Student: The target is the DNA/RNA-binding protein Alba-like domain-containing protein from Aeropyrum.

Target sequence: MPQRGFIRVKDGVNPEDLAITLVVECKERGRVRLRAVGSEVCTLFESLRIAQETLGRQLKIQILDIKPNFSGPTRETEIVVEASLDE

Starting nanobody, numbered sequentially along the chain: QVQLQESGGGLVEAGGSLRLSCLGSGLFNSLTAMGWFRQAPGKEREFVASIFPGVGYINYADSVKGRFTISRDNAKNTVYLQMSSLKPEDTAVYYCAGLLNLKWNVWGQGTQVTVSS

Co-folded model of the target and the binder:
Amino acid sequence: MPQRGFIRVKDGVNPEDLAITLVVECKERGRVRLRAVGSEVCTLFESLRIAQETLGRQLKIQILDIKPNFSGPTRETEIVVEASLDE
Amino acid sequence: QVQLQESGGGLVEAGGSLRLSCLGSGLFNSLTAMGWFRQAPGKEREFVASIFPGVGYINYADSVKGRFTISRDNAKNTVYLQMSSLKPEDTAVYYCAGLLNLKWNVWGQGTQVTVSS
């Protein structure tokens, strides 16, 4: 599956729940990837802030892709982000 | 408190299928995630599968992808592991686990799965 290993940030998801998932996956696997669209981009970055606070350390954050939607009725941007523990 | 109870283990021939069940009691809904781990004789316990219901996220170990499926029945407080195309290397004690306070702190007693060739 092309989406294997991505957390899709769903509408209305609790950023604290998402942050816990990020912390666990970073500790277990070293990294986690997230995909968010439109308003859920804010939720994605709020969850990263909470995850760093929970860990007590910074995460390495990389933007893997940005896809502006110029042709859809909503014109929502999609972003893919990877968070990992520093070496 | 949360208590987890596995069932469904047993002896099965290679290529066969088996479904493990994990019944939760107590504060089952307080778990952020549920998962399956396994331990073969003389080996360290290893991750098999996890489900994070609040975010709709499921993950599998590479060695079981495409063969095992984790699922959850909220009404029955039960997590399942459907195992298919079983191999002798899948032989292990399988543990159900719950994530509490950022750690896999809740564990069942384990159920033996033996895959014969």

Tutor: All structures and binding effects here are computed, not measured.

Student: The first round is Y57P, in the binder's CDR2. What happens?

Tutor: It is predicted to be severely damaging. Y57 lies against the target's I7, T21 and E25 and hydrogen-bonds to E25, whereas the proline variant has no reliable binding pose. Proline removes the broad aromatic surface and constrains the backbone, and either could matter.

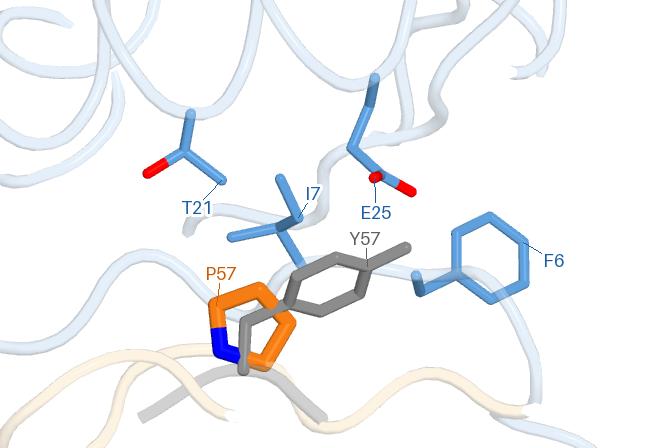
Y57P laid onto the earlier pose near target F6, I7, T21 and E25, with the old side chain gray, the new one orange and target residues blue. These views use one predicted model apiece and draw its polar contacts as dashes; the text counts only contacts that most of the models share.

Student: What about G56S, next door?

Tutor: That replacement is predicted to be tolerated, with no real change. G56 only grazes K10 in a target loop, and serine rests against it more fully. There seems to be room for a small side chain but little to gain, so the starting design remains the running best.

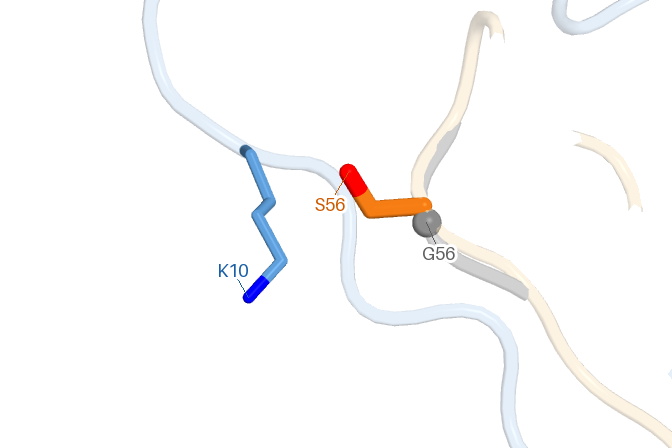
G56S beside target K10.

Student: And F52L, also in CDR2?

Tutor: The modelled interface deteriorates sharply. F52 sits on T21 and V24 of the target's helix, and with leucine the binder cannot be placed with confidence. Leucine is hydrophobic too, but shorter and branched, which suggests that the ring's reach or flatness matters.

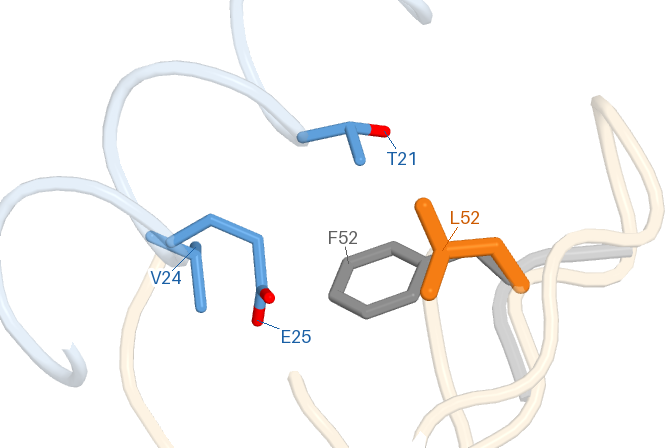
F52L superimposed on the earlier pose, with target T21, V24 and E25.

Student: Back at binder position 57, how does Y57M fare?

Tutor: It comes out far behind in the prediction. No dependable pose replaces the one in which tyrosine meets the target's I7, T21 and E25. Methionine is large, greasy and easy on the backbone, so the missing feature may be a rigid, flat side chain.

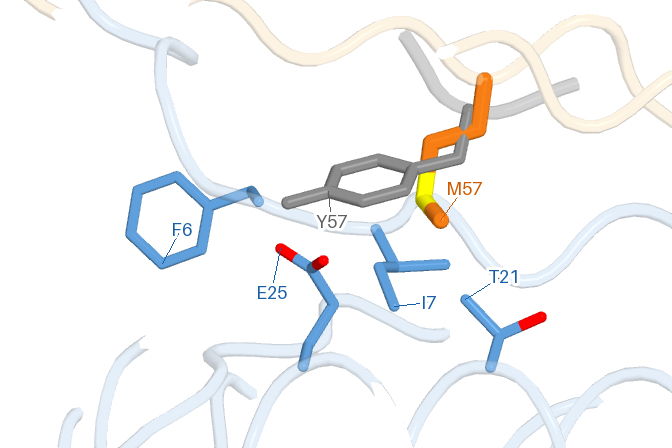
Y57M on the earlier pose, near target F6, I7, T21 and E25.

Student: Y57T keeps a hydroxyl. What does that give?

Tutor: A design predicted to bind much more weakly, again without a convincing pose. Threonine holds its hydroxyl close to the backbone, probably too far from the target's E25, and cannot cover I7 and T21 as a ring does. The starting design is still the running best.

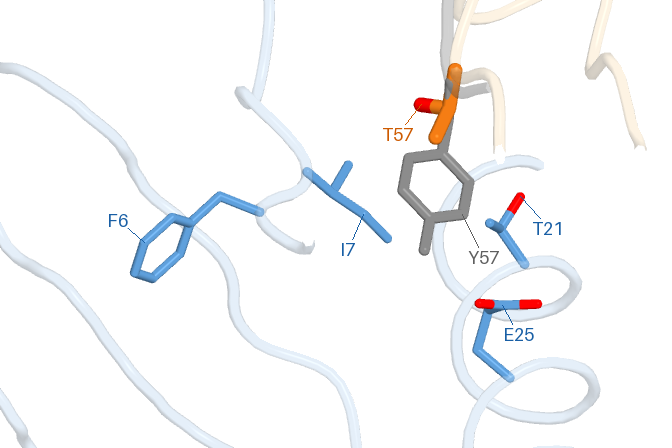
Y57T overlaid on the earlier pose, with target F6, I7, T21 and E25.

Student: What does F52Y do?

Tutor: The modelled interface improves. Where phenylalanine lies on the target's T21 and V24, tyrosine lies on T21 and E25 and hydrogen-bonds to E25. Meanwhile the binder's Y57 gives up its own bond to E25 and its contact with T21. My inference is that position 52 is well placed to offer that carboxylate a donor while keeping a ring on the helix. F52Y is carried forward as the running best.

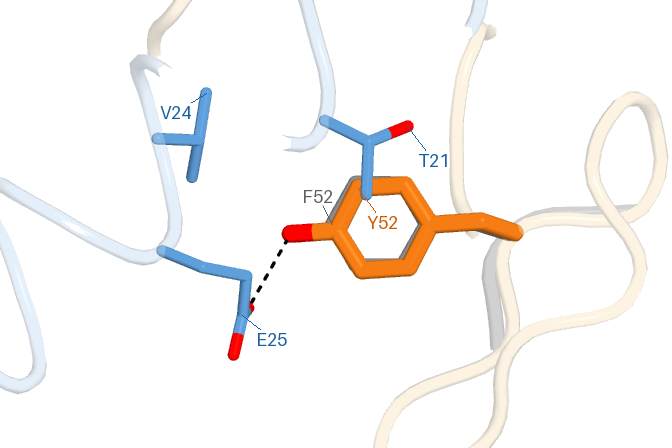
F52Y with target T21, V24 and E25.

Student: How about I58T, further along CDR2?

Tutor: It is inferior to the running best by the score. Neither isoleucine nor threonine touches the target consistently, and the binder's Y57 even regains its hydrogen bond to E25. The contacts don't explain the loss, though isoleucine may help support the loop. I58 stays.

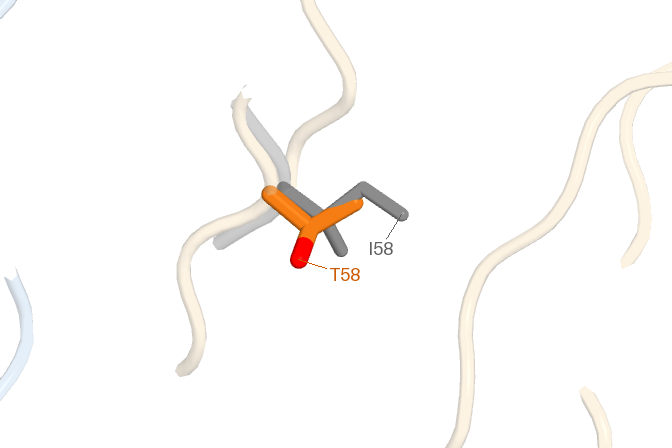
I58T, with no target residue close enough to be drawn.

Student: And Y52E, at the newly changed position?

Tutor: The prediction puts it far behind, with no trustworthy pose. Y52 covers the target's T21 and donates a hydrogen bond to E25. Glutamate has no ring, normally cannot donate that bond, and would bring a negative charge up to another, so repulsion is a likely contributor.

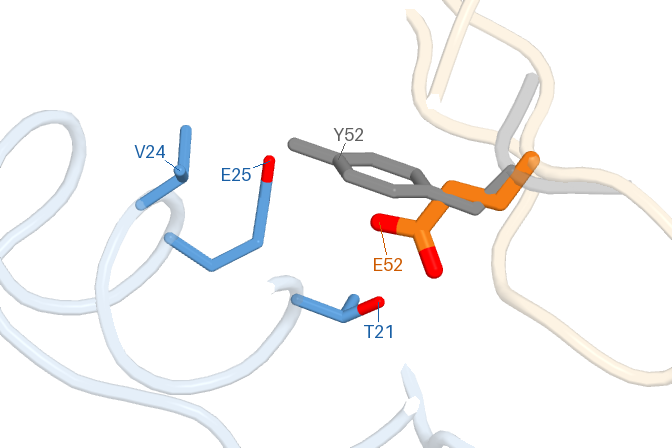
Y52E placed on the earlier pose, near target T21, V24 and E25.

Student: What comes of S50E, at the start of CDR2?

Tutor: This is predicted to be highly damaging. The binder's S50 just brushes the target's E25, and the glutamate variant finds no settled pose. A longer, acidic side chain may both crowd this spot and repel E25. Even a residue with so little contact can be hard to replace.

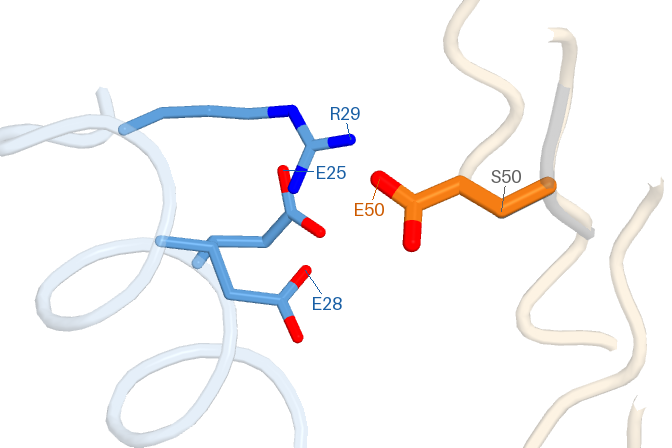
S50E set on the earlier pose, with target E25, E28 and R29.

Student: Next is N59Y, at the other end of CDR2.

Tutor: It is far inferior by the score. N59 hydrogen-bonds to the target's E25 and leans on R29, while the tyrosine variant's placement is too uncertain to assign contacts. Tyrosine can donate a hydrogen bond as well, so the trouble is plausibly its bulk in a space that fits asparagine.

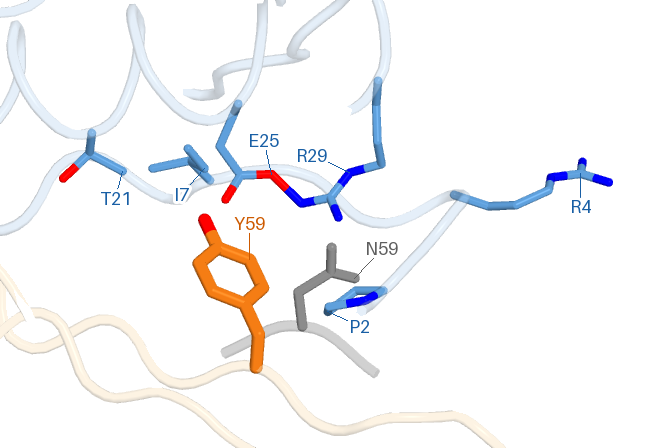
N59Y with nearby target residues, including I7, T21, E25 and R29.

Student: Moving to CDR3, what is the result of L99I?

Tutor: Binding is predicted to be much weaker. L99 rests on V24 of the target's helix, and isoleucine yields no credible pose. The two are equal in size, but isoleucine branches closer to the backbone, which might spoil the fit or alter the loop. The F52Y design remains the running best.

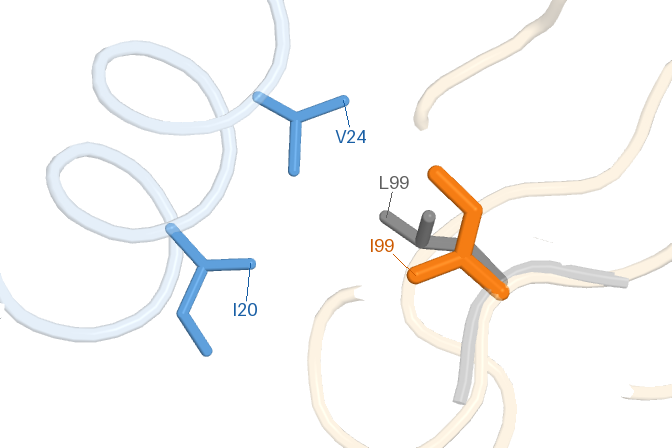
L99I mapped onto the earlier pose, near target I20 and V24.

Student: How does Y57F turn out?

Tutor: It is predicted to be advantageous. In the running best, Y57 lies against the target's F6, I7 and E25, and phenylalanine keeps those contacts. With the binder's Y52 bonding to E25, the hydroxyl at 57 appears dispensable, and a plain ring may suit the nonpolar F6 and I7 better. Given proline, methionine and threonine, the ring looks like the important part. The running best is now F52Y+Y57F.

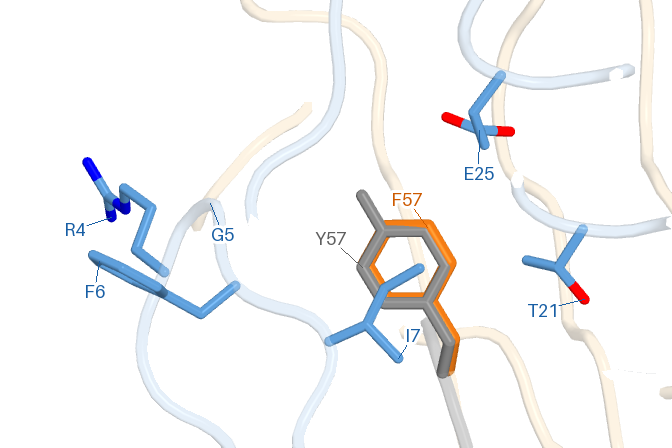
Y57F among target residues including F6, I7, T21 and E25.

Student: And G54A, in the turn of CDR2?

Tutor: That comes out ahead in the prediction. G54 scarcely reaches the target's V13, whereas alanine sits against D17 on the helix. The methyl group may fill a small gap or steady the turn. The binder's framework K65 also picks up a contact with the target's Q3, so the gain may not be wholly local. G54A joins the running best.

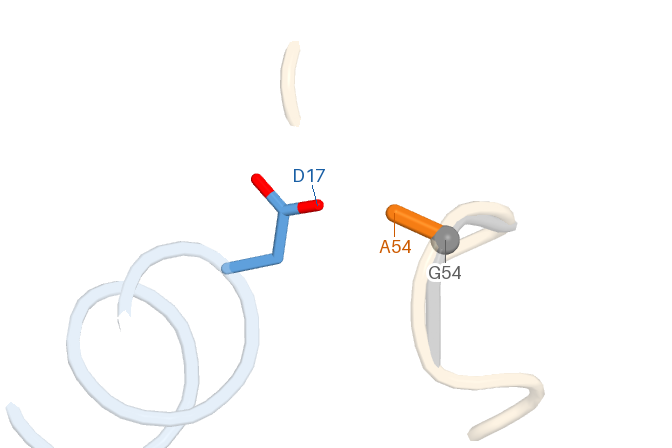
G54A beside target D17.

Student: What happens with Y52N?

Tutor: The modelled interface deteriorates badly, leaving no clear pose. Asparagine is neutral and can donate a hydrogen bond, but it is probably too short to cover the target's T21 and reach E25 as tyrosine does. So charge alone is unlikely to explain the losses at this position.

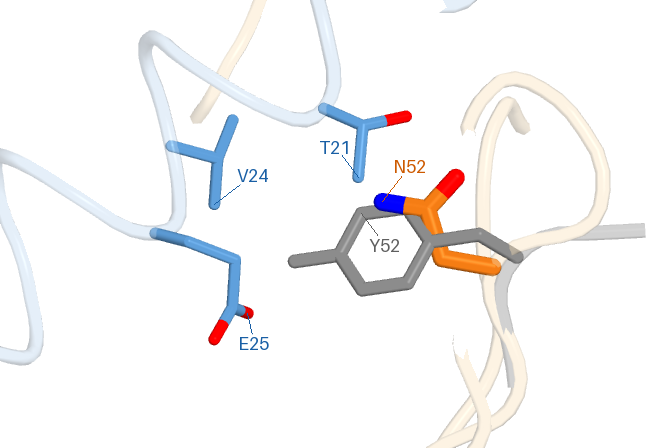
Y52N laid over the earlier pose, with target T21, V24 and E25.

Student: And Y52D?

Tutor: It too is predicted to bind far more weakly, and its position on the target is unresolved. Aspartate gives up the ring on T21 and the donor for E25, and adds a negative charge. Of the residues tried at binder position 52, only the aromatic ones support a pose. Y52 stays.

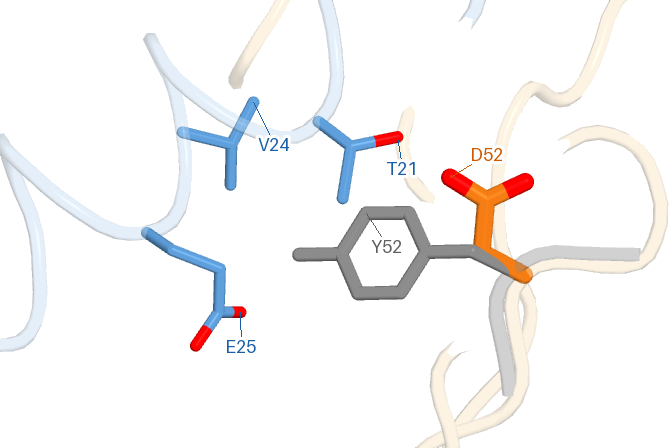
Y52D on the earlier pose, near target T21, V24 and E25.

Student: Over in CDR1, what does T32N do?

Tutor: It is superior by the score. Threonine and asparagine both lie against I20 on the target's helix, and the contact between the binder's K65 and the target's Q3 disappears. No new hydrogen bond shows up, so the contacts leave this gain unexplained. T32N is added to the running best.

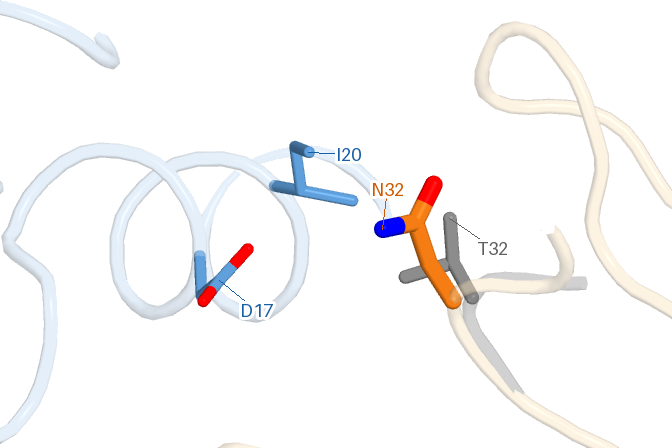
T32N with target D17 and I20.

Student: How does V55Q, in CDR2, compare?

Tutor: It falls far behind in the prediction. V55 nestles among the target's V13, D17, L18 and T21. Glutamine keeps L18, reaches I7 and hydrogen-bonds to T21, but loses V13 and D17, and the binder's A54 comes off D17 too. A compact nonpolar side chain seems to fill this hollow in a way the new bond cannot make up for. V55 is kept.

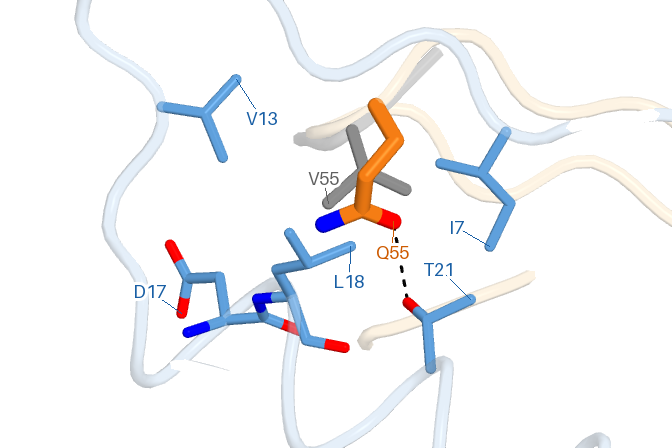
V55Q with target I7, V13, D17, L18 and T21.

Student: What about N59T?

Tutor: The replacement is predicted to be tolerated, leaving the design about level. At this stage N59 hydrogen-bonds to the target's E25, and threonine trades that bond for contact with R29. Taken with N59Y, this suggests that modest size matters more here than that particular bond. The running best keeps N59.

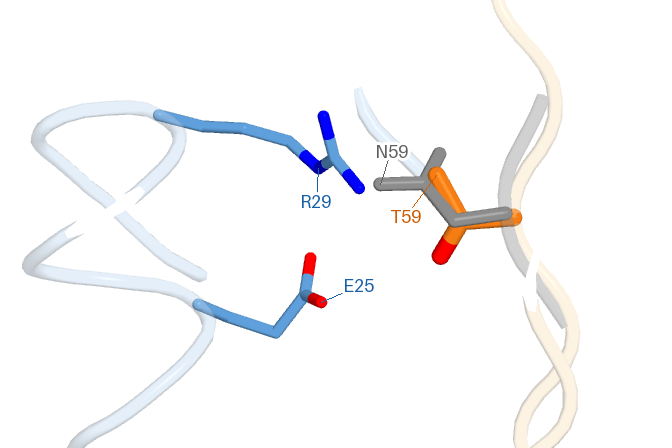
N59T near target E25 and R29.

Student: Which design is best overall?

Tutor: The one with T32N+F52Y+G54A+Y57F. It comes out far ahead of the start in the prediction, although its modelled interface is only moderately confident.

Final sequence: QVQLQESGGGLVEAGGSLRLSCLGSGLFNSLNAMGWFRQAPGKEREFVASIYPAVGFINYADSVKGRFTISRDNAKNTVYLQMSSLKPEDTAVYYCAGLLNLKWNVWGQGTQVTVSS

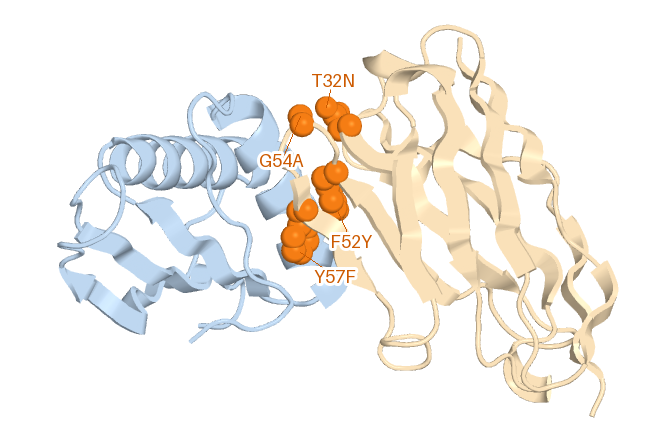
The whole final complex, with the target pale blue, the binder pale orange and the side chains that differ from the start as orange spheres.

Student: So what does this target want from a binder?

Tutor: The predictions favor a binder that covers the helix face from D17 to E28 and the adjoining G5, F6 and I7, chiefly with CDR2. They favor aromatic rings at binder positions 52 and 57: tyrosine at 52 to lie on T21 and hydrogen-bond to E25, and alongside it phenylalanine at 57 against the target's loop and E25. Position 55 suits a compact hydrophobe among V13, D17, L18 and T21, position 54 an alanine against D17, and position 59 a small polar residue near E25 and R29.

From the other loops, the binder's N32 is preferred to threonine on the target's I20, and L99 to isoleucine on V24. L102 lies on I20 and V23, and W104 hydrogen-bonds to E28, though neither is varied.

The predictions argue against giving up either ring, putting acidic side chains at 50 or 52 near the target's E25, adding a bulky ring at 59, or placing a long polar residue at 55. They also favor keeping I58, even though it makes no steady contact with the target.